# Reading the F24 face: an antibody against a *C. difficile* MerR-family regulator

F24 is the residue to notice first. It is a phenylalanine on a helix of the target, a broad greasy ring in a site that is otherwise rich in charge. Nearby helices carry the acidic residues E60, E66 and E67 and the basic residues K27 and K69, while a loop from G62 to S64 offers exposed backbone. A binder here has to satisfy both characters at once.

The target is a MerR family transcriptional regulator from *Clostridioides difficile*, and the sequence used may be one domain of it. MerR proteins are DNA-binding regulators of transcription.

Target sequence: MEKQYFTTGEFAKLCGISKQTLIFYDKIGIFSPEYKDKNNYRYYSVYQYDTLDILQSLREIGMSLEEIKEYIQNRTPQLCVKMLKEEEKKIREKIKN

The binder is an antibody Fv, a heavy and a light variable domain.

Starting design: VH: EVQLVESGGGLVQPGGSLRLSCAASGFDLYKSEMHWVRQAPGKGLEWVASIYPLFSYSSYADSVKGRFTISADTSKNTAYLQMNSLRAEDTAVYYCARERRYYLEYWGQGTLVTVSS VL: DIQMTQSPSSLSASVGDRVTITCRASQSILNLLAWYQQKPGKAPKLLIYSAIILQSGVPSRFSGSRSGTDFTLTISSLQPEDFATYYCQQSFSLLRTFGQGTKVEIK

Binder residues carry the prefix H: or L:, and residues without a prefix belong to the target. Numbering simply runs along each chain, so it is not an antibody numbering scheme.

In the starting design, H:F55 and H:Y57 in CDR-H2 pack on F24, joined by L:L94 from CDR-L3. In CDR-H3, H:R101 forms a salt bridge with E67, and H:Y102 covers the R59 to L65 stretch. CDR-L1 sits over Q56, R59 and E60.

All structures and binding changes described here are a computational model's predictions; none has been observed in an experiment. Each candidate is compared with the baseline, the best design so far.

## 1. What do L:L30->I and L:L94->S do together?

This pair, one mutation in CDR-L1 and one in CDR-L3, is predicted to impair binding, so the baseline stays. In the baseline, L:L30 packs on Q56 and E60, while L:L94 packs on Q20 and F24. The model gives no reliable placement for either new side chain. Serine is smaller and more polar than leucine, so a weaker greasy contact with F24 may contribute, but the two mutations cannot be separated.

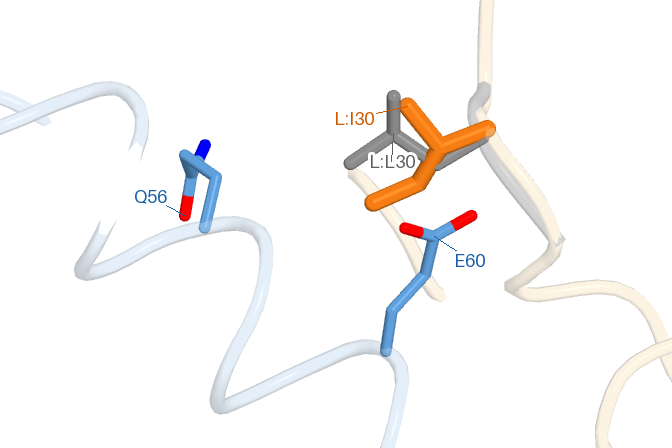
L:L30->I laid onto the earlier design's pose near Q56 and E60, with the old side chain gray, the new one orange and the target's residues blue. Dashes in these pictures mark polar contacts in a single prediction; the text follows the consensus of the predictions, so the two can differ.

## 2. Can asparagine replace arginine in H:R101->N?

The modelled interface deteriorates with this CDR-H3 mutation, and the baseline is kept. H:R101 uses its side chain twice: in a hydrogen bond to the backbone of G62 and in a salt bridge with E67. Asparagine is polar but uncharged, so it cannot replace the salt bridge, which is a likely reason for the loss. Its own position is not modelled with confidence.

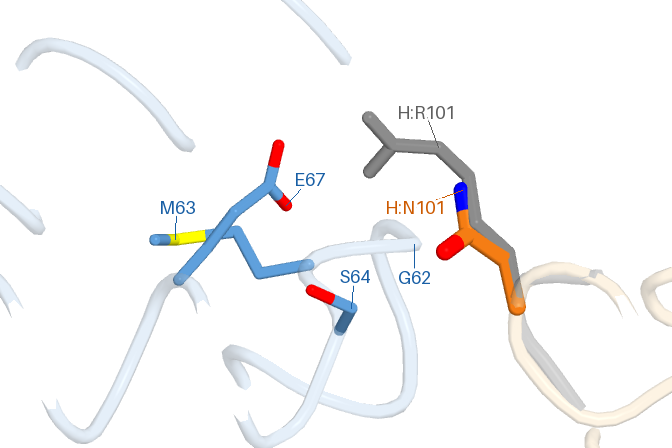
H:R101->N beside G62, M63, S64 and E67.

## 3. How do H:Y102->I and L:N31->Y fare as a pair?

Together they are expected to reduce affinity, and the baseline does not change. H:Y102, in CDR-H3, packs on R59, M63, S64 and L65, and its side chain hydrogen-bonds to the backbone of M63. L:N31, in CDR-L1, packs on E60 and hydrogen-bonds to it through both backbone and side chain. Neither replacement has a dependable modelled position. Isoleucine has no ring and no polar group, which may cost the CDR-H3 contact, though the change at L:N31 could be equally responsible.

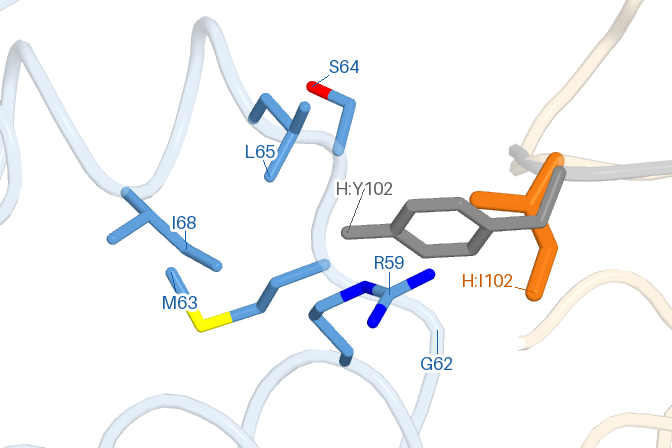
H:Y102->I laid onto the earlier design's pose near R59, G62, M63, S64, L65 and I68.

## 4. Is leucine a workable substitute in H:Y102->L?

This mutation, made alone, is predicted to impair binding, so the candidate is set aside. The tyrosine it replaces lies against R59, M63, S64 and L65 and bonds to the backbone of M63. Leucine is greasy, but it has neither the aromatic ring nor the hydroxyl, and losing them probably explains the drop. The model is unsure where the leucine sits, so its contacts cannot confirm this.

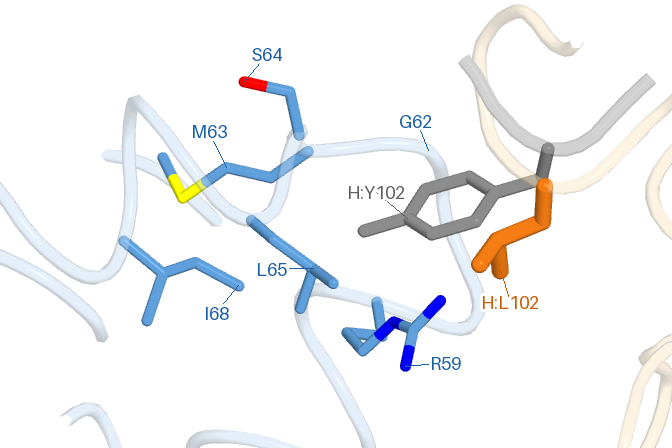
H:Y102->L near R59, G62, M63, S64, L65 and I68.

## 5. What changes when H:F55->Y and H:S56->D enter CDR-H2?

The modelled interface improves by a wide margin, and this candidate becomes the new baseline. H:F55 had packed on F24, I28, L65 and E66, whereas H:S56 had no steady target contact. Now H:Y55 packs on I28, and both H:Y55 and H:D56 hydrogen-bond to K27 through their own backbones.

Other residues shift too. H:Y57 gains a side-chain hydrogen bond to the backbone of Q20, H:Y102 gains one to the backbone of L65, and H:R101 now packs on S64. H:L54 lets go of E66. An acidic residue near the basic K27 may help, but the pair shares the credit.

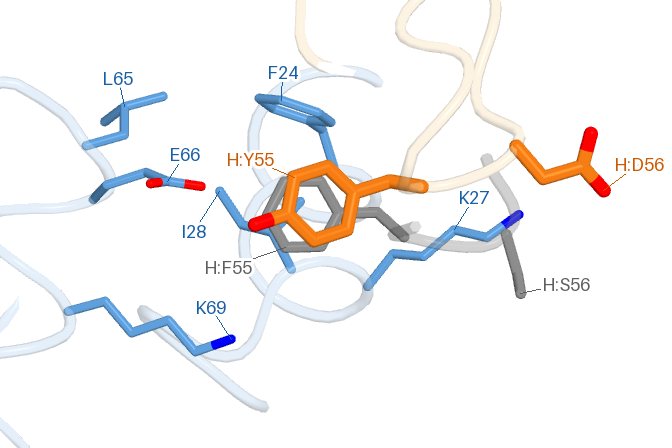
H:F55->Y and H:S56->D near F24, K27, I28, L65, E66 and K69.

## 6. Does a small polar residue suffice in H:R101->S?

It is expected to reduce affinity, leaving the baseline in place. The arginine bonds to the backbone of G62, packs on S64 and pairs with E67, despite sitting close to the like-charged K90. Serine keeps only a marginal contact with S64. The short, neutral side chain cannot pair with E67, and that loss seems to outweigh any relief from the nearby lysine.

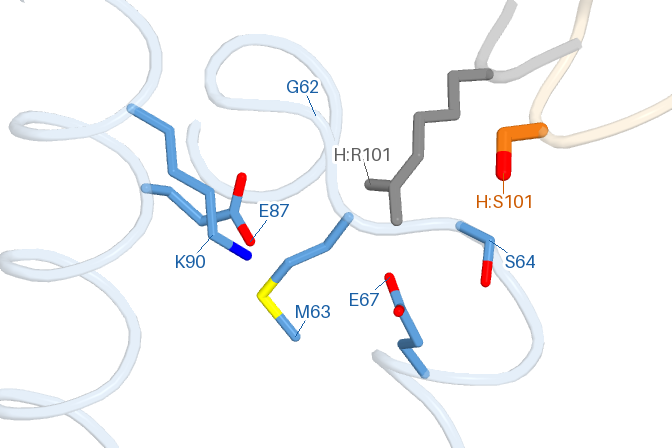
H:R101->S near G62, M63, S64, E67, E87 and K90.

## 7. How much does one hydroxyl matter in H:Y52->F?

Removing it is predicted to impair binding severely, and the baseline is retained. H:Y52, in CDR-H2, packs on F24 in the baseline. Phenylalanine keeps the ring, yet its contact with F24 becomes marginal. The hydroxyl is the only group removed, so it presumably matters, although the listed contacts do not show what it does.

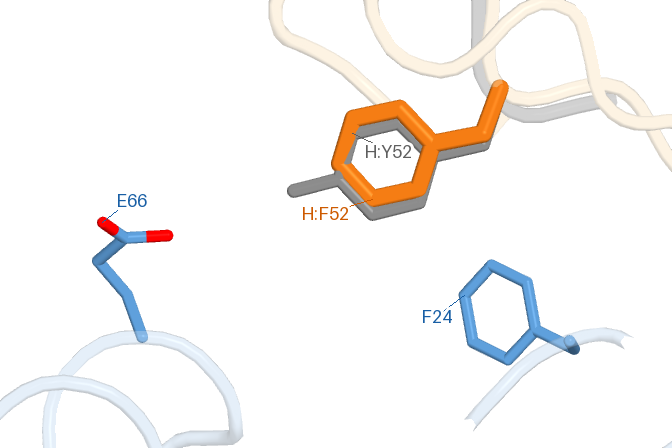
H:Y52->F near F24 and E66.

## 8. What do H:L54->R and L:L30->Q bring?

This combination is expected to hurt, and the baseline stands. The contacts alone might suggest otherwise. H:L54 has no steady target contact, while H:R54 packs on E66 and forms a salt bridge with it. L:Q30 still packs on Q56 and E60, as the leucine did. Elsewhere, H:Y55 gains packing on F24 and a hydrogen bond to E66, and L:L32 gains packing on E60.

The contacts therefore do not explain the result. It is a useful caution: a new salt bridge in a model is no guarantee of a better predicted binder.

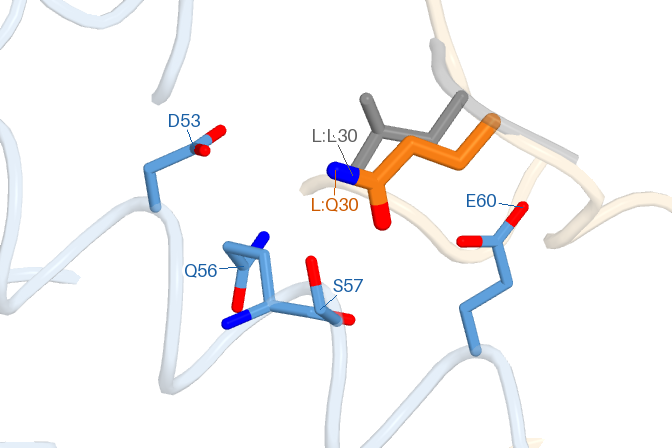
L:L30->Q near D53, Q56, S57 and E60.

## 9. What follows from H:Y52->R with L:L95->M?

The modelled interface deteriorates sharply, so neither mutation is carried forward. In the baseline, H:Y52 packs on F24 and L:L95, in CDR-L3, packs on Q20. Neither new side chain is placed with confidence. Arginine swaps an aromatic ring for a charged chain, which may suit the ring of F24 less well, but the methionine could also contribute.

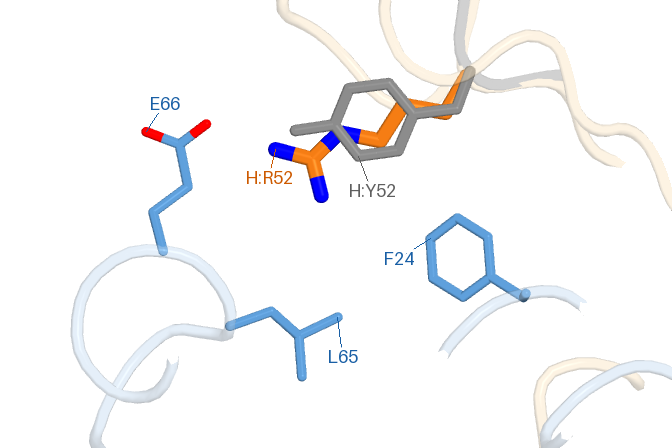
H:Y52->R laid onto the earlier design's pose near F24, L65 and E66.

## 10. And lysine at the same position, H:Y52->K?

On its own, this mutation is predicted to impair binding by a large amount, and the baseline is unchanged. The tyrosine's packing on F24 is again what is at stake, and the model cannot settle on a position for the lysine. Lysine has no aromatic ring to set against F24, a plausible reason for the loss.

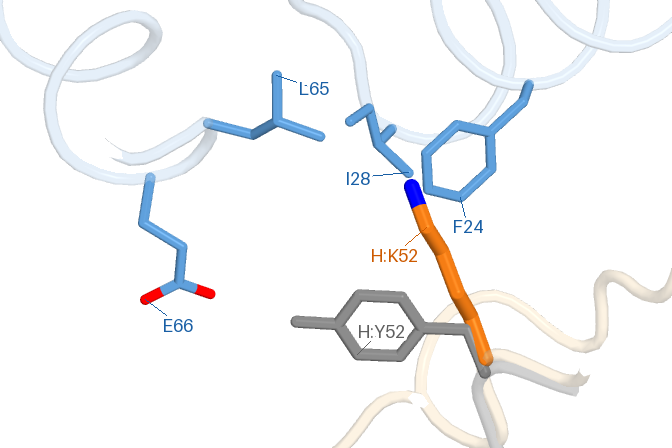
H:Y52->K laid onto the earlier design's pose near F24, I28, L65 and E66.

## 11. What happens with H:Y57->F and L:S91->A?

Together they are predicted to improve binding, and they form the new baseline. H:Y57 had packed on F24 and K27, with a side-chain hydrogen bond to the backbone of Q20. H:F57 gives up that bond but adds packing on I23. L:A91 keeps the hydrogen bond from its backbone to R59, so the serine's side chain was not needed for it.

Around them, H:Y55 gains a hydrogen bond to K69, H:S59 packs on Q20, and H:Y60 bonds to Q20 through its backbone. H:D56 loses its bond to K27. The less polar phenylalanine may suit I23 and F24 better, though the gain belongs to the pair.

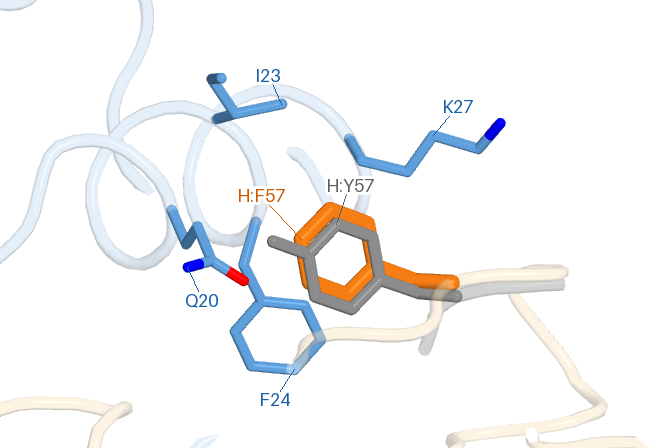
H:Y57->F near Q20, I23, F24 and K27.

## 12. Do larger rings help in H:Y55->W and L:L30->Y?

This candidate is expected to leave affinity about the same, so the baseline stays. H:Y55 packs on I28 and hydrogen-bonds to K69. H:W55 loses the K69 bond, packs on both F24 and I28, and bonds to K27 through its backbone. L:Y30 keeps the leucine's packing on Q56 and E60 and adds a hydrogen bond to D53.

H:D56 also regains its bond to K27, but H:F57 loses packing on K27, L:F92 loses a bond to Q56, and L:S93 loses packing on I17. These gains and losses may simply offset one another.

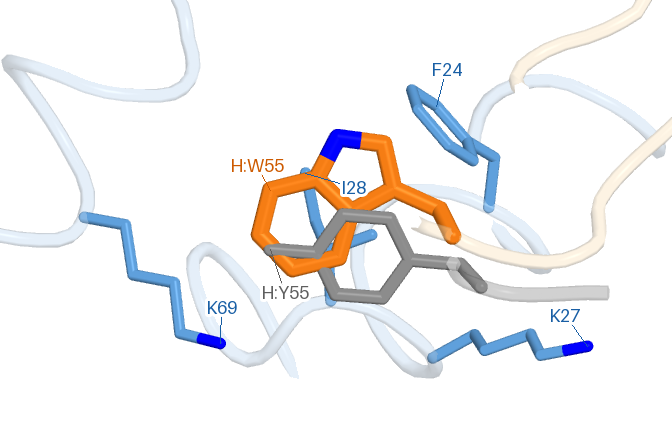
H:Y55->W near F24, K27, I28 and K69.

## 13. Can H:Y102->H work alongside H:S58->E?

Predicted binding is essentially unchanged, and the baseline is kept. H:S58 has no steady target contact, and neither does H:E58. At the other site, H:H102 still packs on R59, S64 and L65 and bonds to the backbone of M63. It gains a hydrogen bond to R59 but loses packing on M63 and the bond to the backbone of L65. Histidine is both aromatic and polar, like tyrosine, which may be why the exchange is tolerated in this pair.

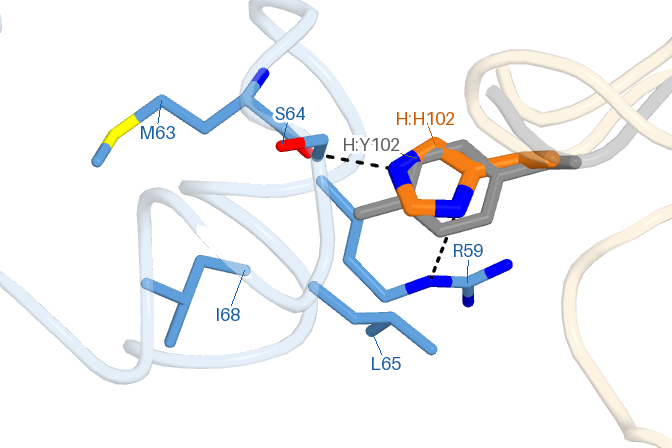
H:Y102->H near R59, M63, S64, L65 and I68.

## 14. What is the effect of H:Y55->F with L:N31->E?

A large loss of affinity is expected, and the baseline remains. H:Y55 packs on I28 and hydrogen-bonds to K69, while L:N31 packs on and bonds to E60. The model places neither replacement reliably. Glutamate brings a negative charge towards the acidic E60, a likely source of repulsion, but phenylalanine also lacks the hydroxyl of H:Y55. The damage cannot be divided between them.

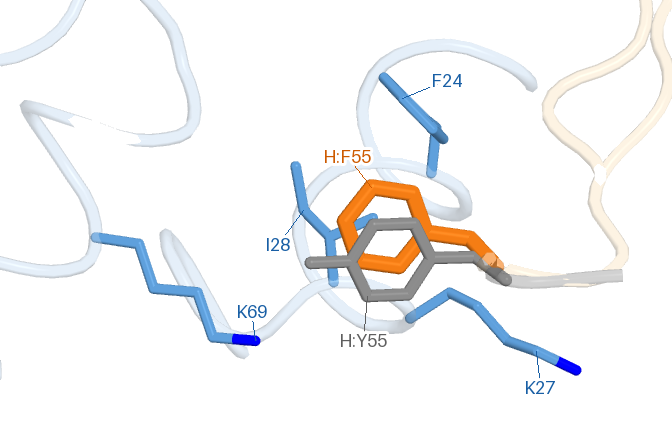
H:Y55->F laid onto the earlier design's pose near F24, K27, I28 and K69.

## 15. Is an acid welcome in L:S93->D?

This single CDR-L3 mutation is expected to enhance affinity strongly, and it gives the new baseline. L:S93 already packs on I17 and hydrogen-bonds to the backbone of S18 and to the side chains of S18 and T21. L:D93 keeps all of this and adds packing on S18.

Some contacts elsewhere disappear: H:S59 leaves Q20, and L:F92 leaves Q56. Aspartate's charged group may be a stronger partner than a hydroxyl for these polar neighbors, but the contact changes are small beside the predicted gain.

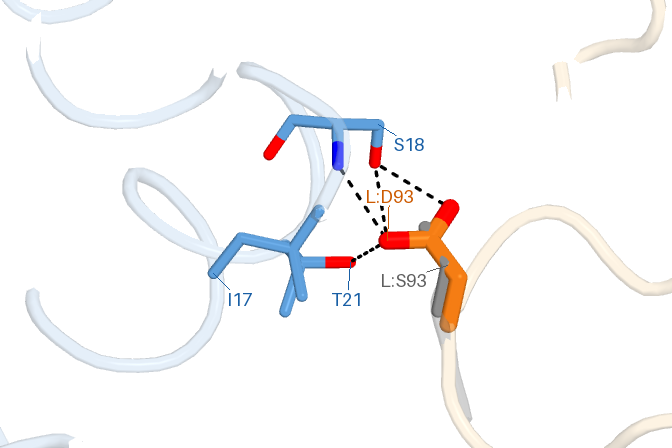
L:S93->D near I17, S18 and T21.

## 16. Is the ring enough in H:Y102->F, made with L:S56->D?

The pair is predicted to impair binding, so the baseline holds. H:F102 still packs on R59, S64 and L65, but it loses packing on M63 and the side-chain bonds to the backbones of M63 and L65. In CDR-L2, L:S56 has no steady contact, and L:D56 only grazes K94. Losing the hydroxyl of H:Y102 is the likelier cause, though the second mutation leaves some doubt.

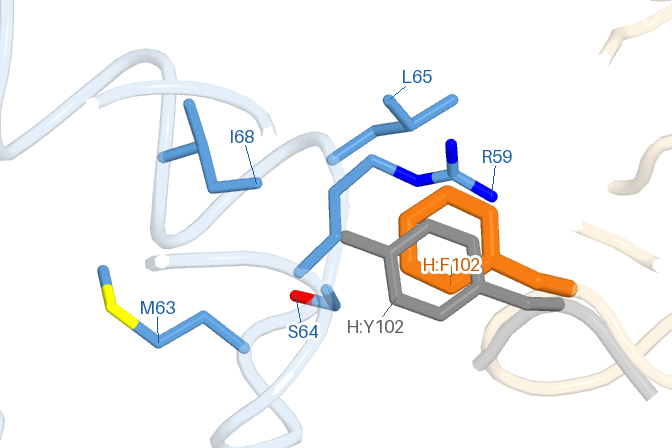
H:Y102->F near R59, M63, S64, L65 and I68.

## 17. Can CDR-L1 accept L:L30->F and L:L32->I?

It can, with no predicted gain: binding stays about level, and the baseline is not replaced. L:F30 packs on Q56 and E60 just as the leucine did, and L:I32 still packs on R59. L:F92 regains packing on Q56. All the new side chains remain nonpolar, which may be why so little changes.

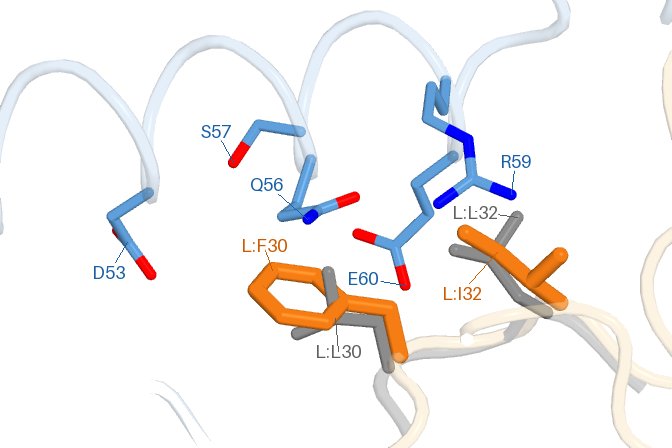
L:L30->F and L:L32->I near D53, Q56, S57, R59 and E60.

## The design that comes out ahead

The overall best is the candidate completed by L:S93->D. It combines H:F55->Y, H:S56->D, H:Y57->F, L:S91->A and L:S93->D, and is predicted to bind far better than the starting design.

Final design: VH: EVQLVESGGGLVQPGGSLRLSCAASGFDLYKSEMHWVRQAPGKGLEWVASIYPLYDFSSYADSVKGRFTISADTSKNTAYLQMNSLRAEDTAVYYCARERRYYLEYWGQGTLVTVSS VL: DIQMTQSPSSLSASVGDRVTITCRASQSILNLLAWYQQKPGKAPKLLIYSAIILQSGVPSRFSGSRSGTDFTLTISSLQPEDFATYYCQQAFDLLRTFGQGTKVEIK

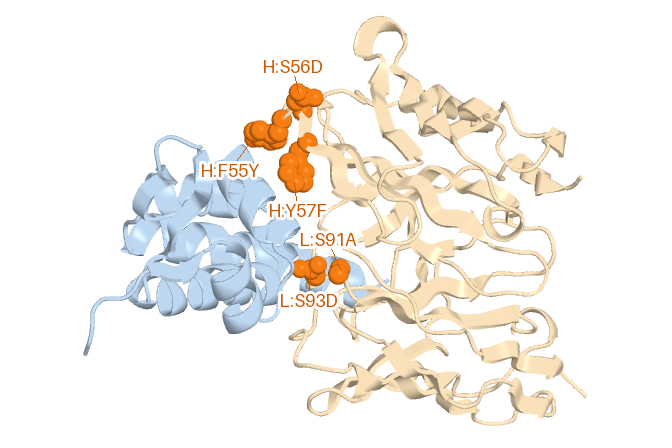
The whole final complex, with the target in pale blue, the binder in pale orange and the side chains that differ from the start as orange spheres.

## What this target wants from a binder

Around F24, the predictions favor aromatic side chains from CDR-H2. H:Y52 is the strictest position: phenylalanine, lysine and arginine all do far worse, the last alongside another mutation. It needs the ring and the hydroxyl together. In the final model it packs on F24 and hydrogen-bonds to E66. Tyrosine at H:55 and phenylalanine at H:57 belong to favorable pairs, so their separate contributions remain uncertain.

Against E67 and the G62 to S64 loop, the predictions favor a long, positively charged side chain at H:R101; short neutral ones lose out. H:Y102 should be aromatic and polar. Leucine alone is worse, isoleucine and phenylalanine are worse in pairs, and histidine holds level in a pair.

On the light chain, the clearest advice is aspartate at L:93, facing S18 and T21. L:N31 is best left alone beside E60, since both pairs that changed it lose. L:L30 tolerates large aromatic rings in pairs without a gain, and alanine at L:91 is compatible with an improved design.

What to avoid, on these predictions, is removing the charge at H:R101, stripping the hydroxyl from H:Y52, or replacing H:Y102 with a purely greasy side chain. Nor should a new salt bridge be trusted by itself: H:L54->R gained one with E66 in a pair that was still predicted to bind less well.